Substitutions in a nanobody against L-2-amino-thiazoline-4-carboxylic acid hydrolase

The target, L-2-amino-thiazoline-4-carboxylic acid hydrolase from Desulfovibrionales: MIAARTAQAGLVARIWNSLLENMSPESAKKILTAAIQADAMTAGQAFARQAPHGPTLEHFATILERWKEDDALTIRDVRLAASTLTFTVTDCAYARAYAGMGLNPELGFILSCARDEPFANGYSPCLSMRRSQTIMQDHPCCQFTFTWRE

The starting binder, a nanobody of 125 residues: DVQLVESGGGLVQPGGSLRLSCAASGRTLGNYTVGWFRQAPGKEREFVVAINKSDWIRDAVSLEGRFTISRDNAKNTVYLQINSLRPEDTAVYYCASSRGTSDSFLASESEFAYWGQGTLVTVSS

Folding the sequences together gives this model.
């Protein structure tokens, strides 16, 4: 998974550079962000279709097993309550891989961290996300709260 | 072969605290989900809280954060700390261990294979 994401990031970085040769950085960022967010939205919708009794916070929370696979994320302090899922990511292999490639940190955020909220939105209109900081933006951890509201 | 033994129950005043223990033999609890359930007089047994092998926690809807689960793998023991006790918390508390090792956020009785005998908590009014 990390190797595949690294290969994708390399290609996207070349696309990014080509966009910058033809438009403003703001326009290039908008185009790339929109593409990544649309992909994440579609993935969230697909995950919702896997829920045996329709989308719920309990089913949504099972995504964390996939997110921690192959040590991609180190996840701590996971708590699932009636209307909230909270956890902390203390290590992110994607952030290290992108840093090792010399990727622009803003691009690294777009490729990975910017997916999380659209993924939740695609899963259900009842689900919202708050994240106070990210490792990709050079903070010590990523702190997540997902909230389910009818 | 697999035995779960709850302890730590007793009589306590409203507003008090109590710590229940669930010690296991025949199974390494750190590899499984361990849950606490309770059954009040005249009521169905209900889910309280669980901790899975990754230390991920699931709370029952009605607990308001008063119940804290923890694990001591060296002693093969899981604990339930109950704070701000209320008369409605009076129940027999059961420890249970899951059937398998791969489940994320278990809370249904049918997902738990091994059960202790229970320990009584009484909160005097």
């Amino acid at each position: 998974m990390i190797a595949a994401r690294t290969a994708q990031a390399g290609l996207v970085a070349r696309i990014w550079n080509s966009l910058l040769e033809n438009m403003s950085p703001e326009s290039a960022k908008k185009i790339l962000t929109a593409a990544i967010q649309a992909d994440a939205m579609t993935a969230g919708q697909a995950f919702a279709r896997q829920a045996p009794h329709g989308p719920t916070l309990e089913h949504f929370a099972t995504i964390l097993e996939r997110w921690k696979e192959d040590d991609a994320l180190t996840i701590r302090d996971v708590r699932l309550a009636a209307s909230t899922l909270t956890f902390t990511v203390t290590d992110c292999a994607y952030a290290r891989a992108y840093a090792g490639m010399g990727l622009n940190p803003e691009l690294g955020f777009i490729l990975s961290c910017a997916r999380d909220e659209p993924f939740a939105n695609g899963y259900s209109p009842c689900l919202s996300m708050r994240r106070s900081q990210t490792i990709m933006q050079d903070h010590p951890c990523c702190q997540f709260t997902f909230t389910w509201r009818e | 072969d697999v035995q779960l033994v709850e302890s730590g129950g007793g009589l306590v005043q409203p507003g008090g605290s109590l710590r229940l223990s669930c010690a296991a033999s025949g199974r390494t609890l750190g590899n499984y989900t361990v849950g606490w359930f309770r059954q009040a007089p005249g009521k169905e047994r209900e889910f309280v809280v669980a901790i899975n092998k990754s230390d991920w926690i699931r709370d029952a809807v009605s607990l308001e954060g008063r119940f804290t689960i923890s694990r001591d793998n060296a002693k093969n023991t899981v604990y339930l700390q109950i704070n701000s006790l209320r008369p409605e918390d009076t129940a027999v508390y059961y420890c249970a261990s899951s059937r398998g090792t791969s489940d994320s956020f278990l809370a249904s009785e049918s997902e738990f294979a091994y059960w202790g005998q229970g320990t009584l908590v009484t909160v005097s009014s």

The site on the target combined a helical stretch, Glu58 to Lys68, with a loop, Val78 to Ala82. Residues are numbered sequentially along each chain, without an antibody numbering scheme. All structures and outcomes here were computed rather than measured, with each effect judged by comparing predicted interfaces.

The starting binder engaged mainly through its second variable loop, CDR2. Its Ile57 and Asp59 formed backbone hydrogen bonds with the target loop, Trp56 lay between helix and loop, and Ser54 reached target Lys68. Binder Arg58 and Asp59 made salt bridges with target Glu58 and Arg79, respectively. CDR3 contributed Phe105, while in the framework Val61 rested on target Ala82 and the backbone of Phe67 hydrogen-bonded to target Arg79.

Step 1. Binder Ile57 to Gln and Phe105 to His together came out far behind the starting design in the prediction. Ile57 had paired its backbone with target Val78 and Leu80 and leaned on Arg79, while Phe105 had covered target Ala61, Val78 and Leu80. The variant could not be placed reliably, so its contacts were unknown. Making two nonpolar side chains polar probably cost hydrophobic packing, though their effects could not be separated.

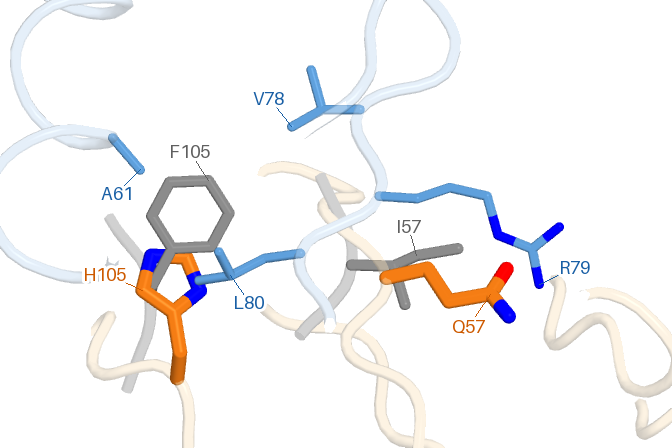
Binder Ile57 to Gln and Phe105 to His beside target Ala61, Val78, Arg79 and Leu80, with old side chains gray, new ones orange and target residues blue. These views use one predicted model apiece and draw its polar contacts as dashes; only those that persist from model to model count as bonds in the text.

Step 2. With Ser54 to Tyr in CDR2 and Ser108 to Glu in CDR3, the binder came out ahead in the prediction. Ser54 had hydrogen-bonded to target Lys68, and the tyrosine packed against that residue instead. An aromatic ring can cover the long hydrocarbon portion of a lysine, a plausible source of the gain, since position 108 had no lasting target contact before or after. Both substitutions were carried forward.

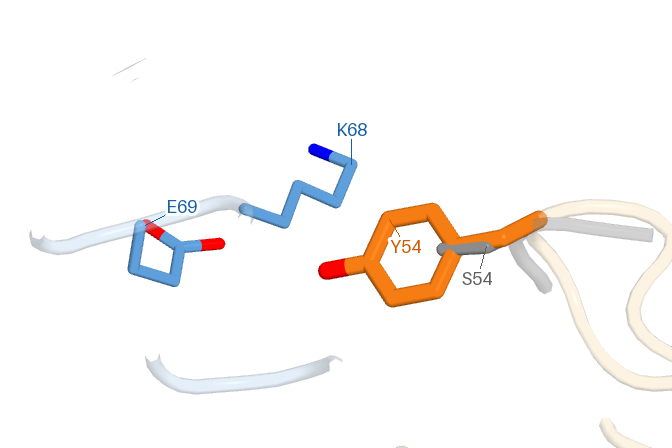
Binder Ser54 to Tyr, with target Lys68 and Glu69.

Step 3. The CDR2 pair Arg58 to Trp and Asp59 to Ser came out far behind the best design so far. Trp58 still touched target Leu80, Ser59 kept the backbone hydrogen bond to it, and binder Phe105 gained contact with target Thr62. However, the salt bridges and packing with target Glu58 and Arg79 were gone. Losing one or both charge pairs probably outweighed anything the new ring offered.

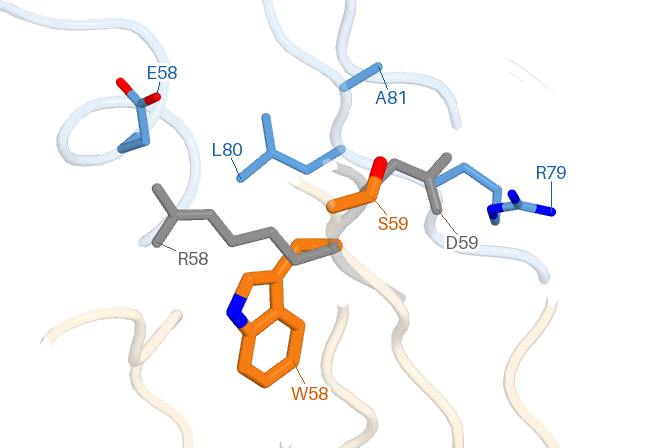
Binder Arg58 to Trp and Asp59 to Ser near target Glu58, Arg79, Leu80 and Ala81.

Step 4. Changing binder Tyr54 to Ala and Phe105 to Pro put the design far behind in the prediction. The two rings had rested on target Lys68 and on the Ala61, Val78 and Leu80 patch, respectively, and no trustworthy arrangement emerged without them. Alanine has little reach, and proline restricts the backbone, so lost packing or a reshaped CDR3 could have been responsible.

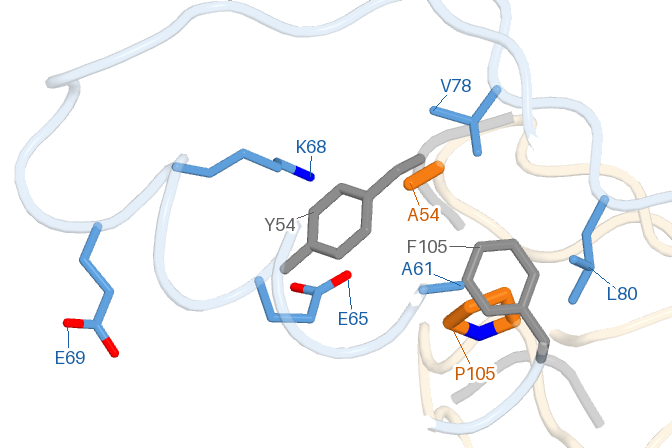
Binder Tyr54 to Ala and Phe105 to Pro among target Ala61, Glu65, Lys68, Glu69, Val78 and Leu80.

Step 5. Binder Tyr54 to Lys, paired with Phe105 to Gly, also came out far behind. The binder's position was again uncertain. Glycine has no side chain to cover the target's nonpolar patch, and lysine brought a positive charge where tyrosine had met target Lys68. Every variant lacking Phe105 had so far fared this way, which suggested an anchoring role, although it was never changed alone.

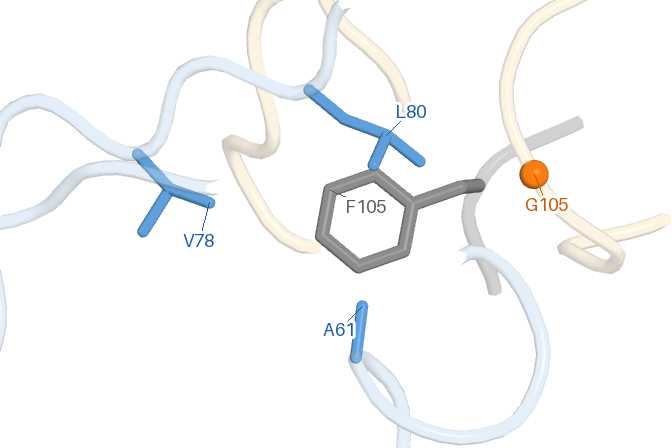
Binder Phe105 to Gly, with target Ala61, Val78 and Leu80.

Step 6. A variant carrying Trp56 to Phe in CDR2 and Ser102 to Asp in CDR3 came out behind in the prediction. Phenylalanine met the same target residues as tryptophan: Leu64, Glu65, Lys68 and Val78. Binder Tyr54 even added packing on target Glu65 and a hydrogen bond to Glu69, while position 102 stayed without steady contact. The contacts therefore did not explain the loss. The smaller ring may have filled the space less well, or the extra negative charge may have suited the acidic helix poorly.

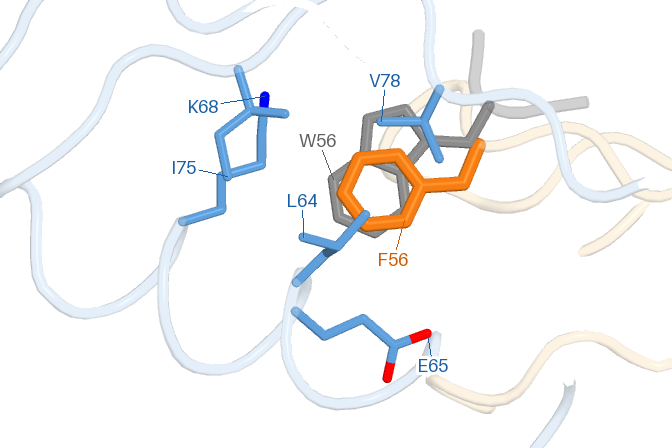
Binder Trp56 to Phe amid target Leu64, Glu65, Lys68, Ile75 and Val78.

Step 7. Asp55 to Leu in CDR2 and Ser104 to Arg in CDR3 left the binder far behind in the prediction. Before and after, position 55 only grazed target Val78, and position 104 only grazed target Glu65. The arginine formed no salt bridge despite the nearby acid. Such marginal contacts could not account for so large a drop, and an effect on the binder's own loop shapes was only one possibility.

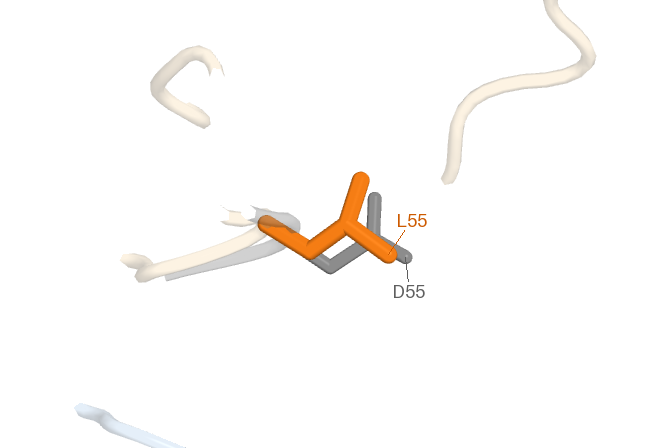
Binder Asp55 to Leu, with no target residue near enough to draw.

Step 8. The combination of binder Asp55 to Gln and Asp103 to Ser came out level with the best design so far and was not kept. In CDR3, Asp103 had pressed against the like-charged target Glu65, and serine replaced this with a hydrogen bond. Binder Tyr54 also gained packing on Glu65, while Gln55 lost the faint contact with target Val78. The local chemistry looked more favorable, yet the pair brought no net gain.

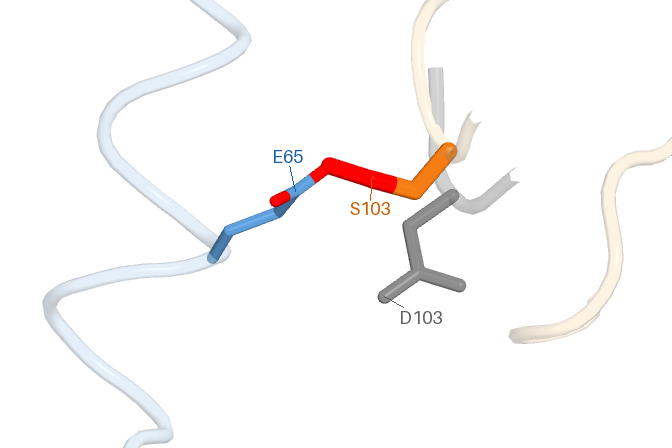
Binder Asp103 to Ser beside target Glu65.

Step 9. Substituting binder Asp59 to Tyr and Asp103 to Tyr gave a design that came out behind. Tyr59 retained the backbone bond to target Leu80 and the packing on Arg79, but a hydrogen bond replaced the salt bridge to that arginine. Tyr103 lay against target Glu65 without the former charge repulsion. The lost charge pair or the bulk of either ring might have outweighed that relief.

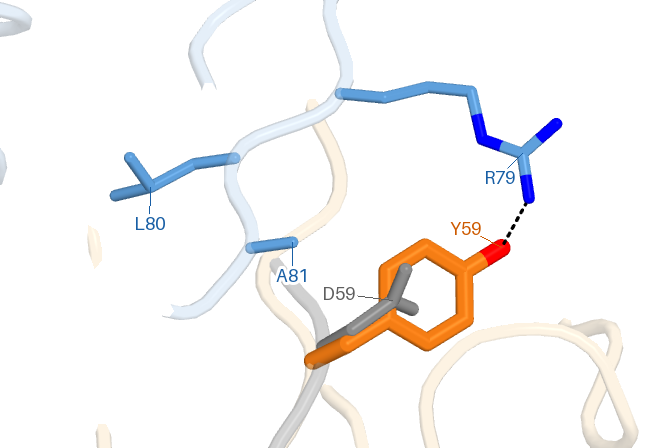
Binder Asp59 to Tyr, with target Arg79, Leu80 and Ala81.

Step 10. Tyr54 to Asn and Arg58 to Glu, both in CDR2, came out far behind in the prediction. No dependable complex was obtained. The binder's Arg58 had packed on target Leu80 and formed a salt bridge with target Glu58, so reversing its charge probably set two acids against each other. Asparagine also lacked the ring that had covered target Lys68.

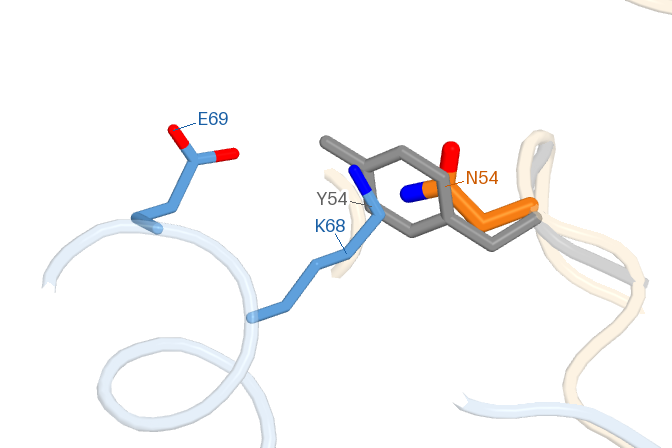
Binder Tyr54 to Asn, overlaid on the earlier design's pose, near target Lys68 and Glu69.

Step 11. With Tyr54 to Lys and Asp55 to Gln, the binder came out behind. Lys54 left target Lys68 to pack against Glu65 and form a salt bridge with it, while Gln55 merely brushed target Val78. Meanwhile, binder Trp56 lost its packing on target Lys68, and binder Asp103 lost its packing on target Glu65. The new salt bridge apparently did not repay the contacts surrendered around it.

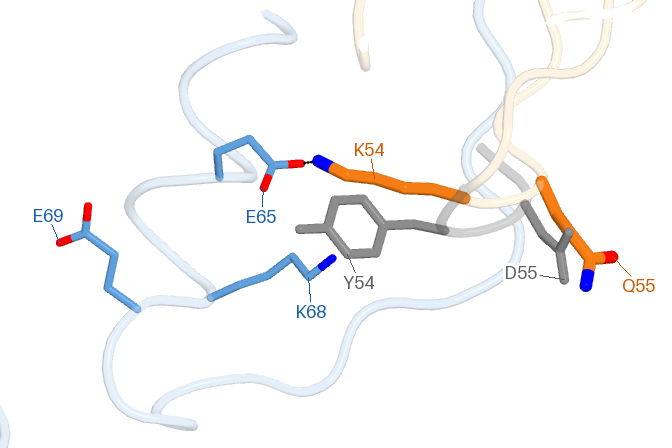
Binder Tyr54 to Lys and Asp55 to Gln beside target Glu65, Lys68 and Glu69.

Step 12. Binder Tyr54 to Trp and Ser104 to Leu came out ahead in the prediction. Trp54 spanned target Glu65 as well as Lys68. Leu104 settled against target Thr62 and Glu65, where serine had hardly reached the latter, and binder Asp103 no longer crowded the like-charged Glu65. Broader coverage of the helix and less repulsion could both have helped. The two substitutions joined the best design so far.

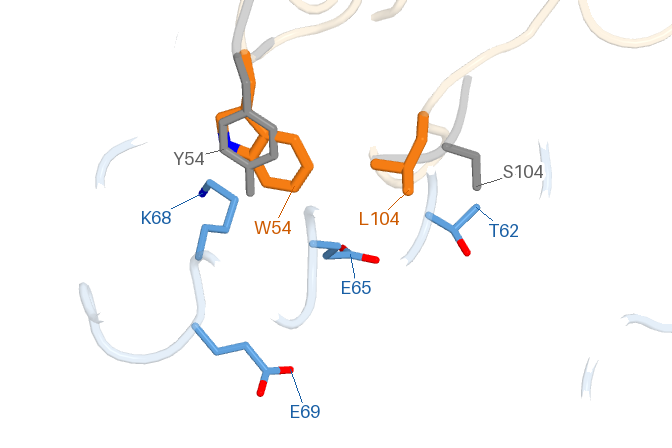
Binder Tyr54 to Trp and Ser104 to Leu, with target Thr62, Glu65, Lys68 and Glu69.

Step 13. In CDR2, Ile57 to Tyr with Asp59 to Lys came out far behind. The original residues had supplied the backbone hydrogen bonds to target Val78 and Leu80, and Asp59 had also touched Ala81 and paired with Arg79. The variant's placement was too uncertain to read contacts from. Lysine would probably have faced the positive target Arg79, and a bulky tyrosine might have disturbed the backbone pairing.

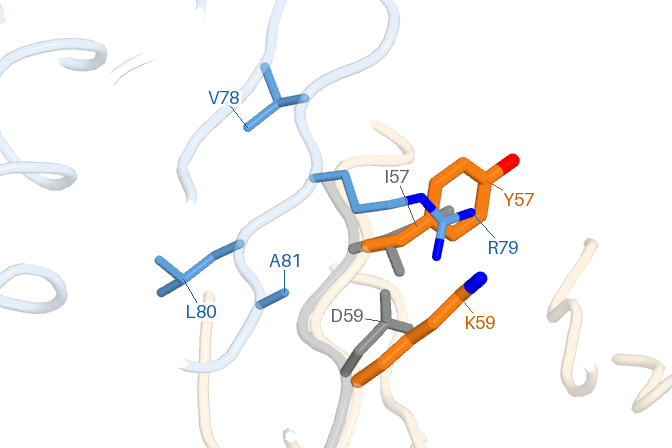
Binder Ile57 to Tyr and Asp59 to Lys, overlaid on the earlier design's pose, along target Val78, Arg79, Leu80 and Ala81.

Step 14. Binder Trp56 to Phe and Phe105 to Leu sent the design far behind in the prediction. Both original rings had bridged the target's helix and loop, sharing Val78, and the variant found no convincing fit. Since both replacements were hydrophobic but smaller, size and shape seemed to matter at one or both positions.

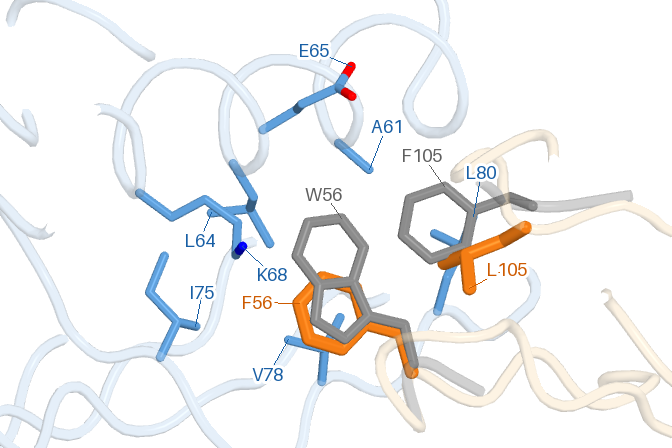
Binder Trp56 to Phe and Phe105 to Leu, overlaid on the earlier design's pose, with target residues including Ala61, Leu64, Val78 and Leu80.

Step 15. A binder with Trp54 to Tyr and Asp59 to Thr came out ahead in the prediction, and both substitutions were kept. Tyr54 preserved the packing on target Glu65 and Lys68 and added a hydrogen bond to Glu65. Thr59 held the backbone bond to target Leu80 but gave up the salt bridge to Arg79 and the packing on Arg79 and Ala81. Binder Ile57 also lost contact with Arg79, while binder Arg58 gained packing on target Glu58. The gains along the helix may have outweighed these losses. The Arg79 salt bridge was dispensable here, which hinted that losing binder Arg58 had been the greater problem in step 3.

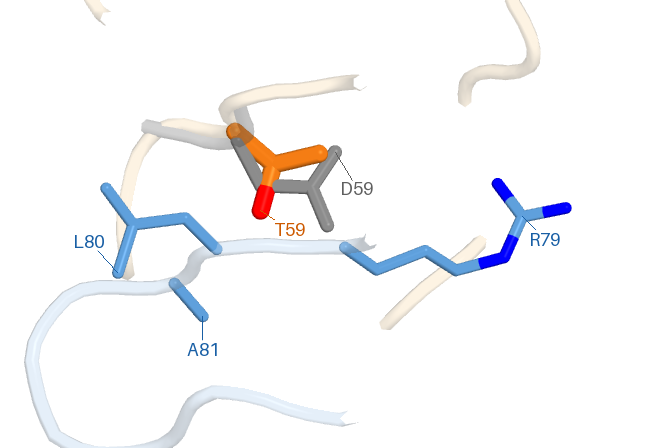
Binder Asp59 to Thr near target Arg79, Leu80 and Ala81.

Step 16. Ser102 to Thr and Glu109 to Pro, both in CDR3, came out about even with the best design so far. Neither position held a steady contact with the target before or after, which was consistent with the lack of effect. The pair was not carried forward.

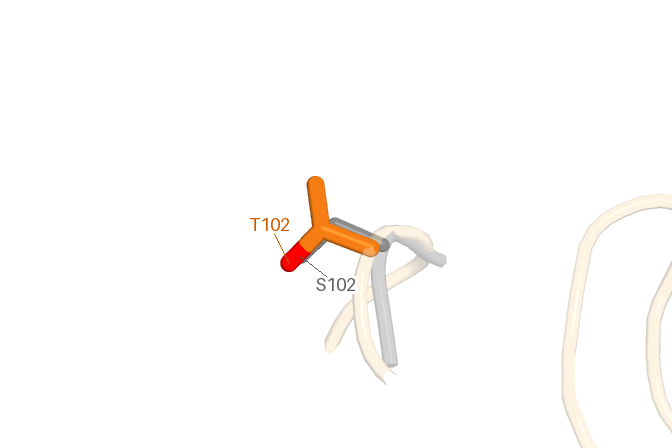
Binder Ser102 to Thr, with no target residue close enough to show.

Step 17. The CDR3 substitutions Ser98 to Pro and Glu111 to Asp came out level in the prediction and were not kept. Neither the old nor the new residues engaged the target consistently. Elsewhere, binder Tyr54 gained a hydrogen bond to target Glu69 and binder Trp56 lost its packing on target Lys68, changes that may have offset each other.

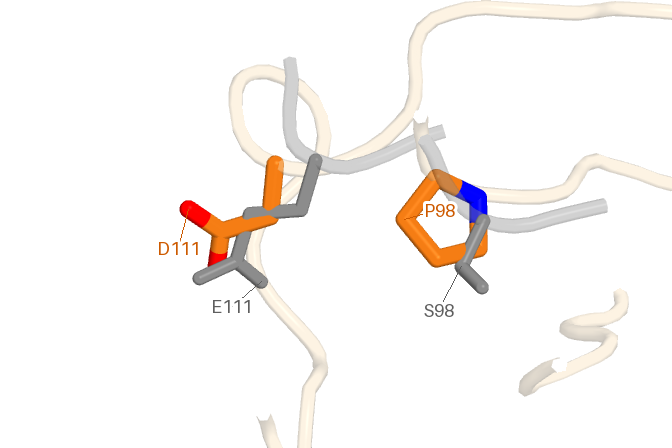
Binder Ser98 to Pro and Glu111 to Asp, with no target residue within drawing range.

The best design overall came from step 15 and finished far ahead of the start in the prediction, with a confidently modelled interface. It carried Ser54 to Tyr, Asp59 to Thr, Ser104 to Leu and Ser108 to Glu.

Its sequence: DVQLVESGGGLVQPGGSLRLSCAASGRTLGNYTVGWFRQAPGKEREFVVAINKYDWIRTAVSLEGRFTISRDNAKNTVYLQINSLRPEDTAVYYCASSRGTSDLFLAEESEFAYWGQGTLVTVSS

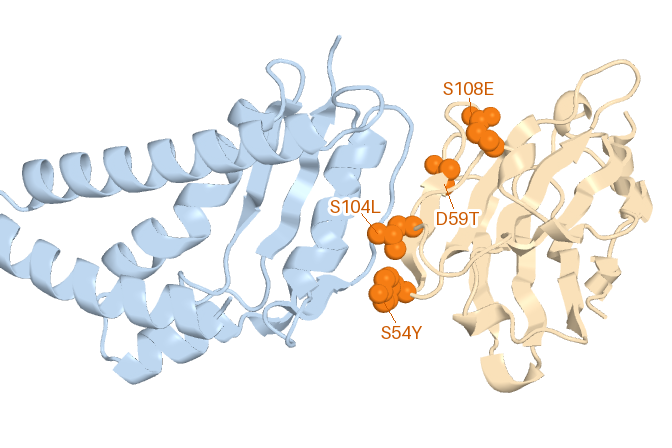
The whole final complex, with the target pale blue, the binder pale orange and the side chains that differ from the start as orange spheres.

Against this target, the predictions favored a binder that paired its backbone with the loop and covered the neighboring helix with large side chains. Binder positions 57 and 59 supplied the pairing with target Val78 and Leu80, with isoleucine at 57 and a compact threonine or aspartate at 59. Binder Trp56 and Phe105 laid large aromatic rings between helix and loop, Arg58 answered the charge of target Glu58, and framework Val61 met target Ala82. Along the helix, the favored designs had tyrosine or tryptophan at binder position 54, over target Glu65 and Lys68, and leucine at 104, against target Thr62 and Glu65.

Because substitutions came in pairs, these individual preferences remained inferences. With that caution, the predictions favored avoiding smaller or nonaromatic residues at binder positions 56 and 105, loss of the ring at 54, loss or reversal of the charge at 58, glutamine or tyrosine at 57, and bulky or positive side chains at 59.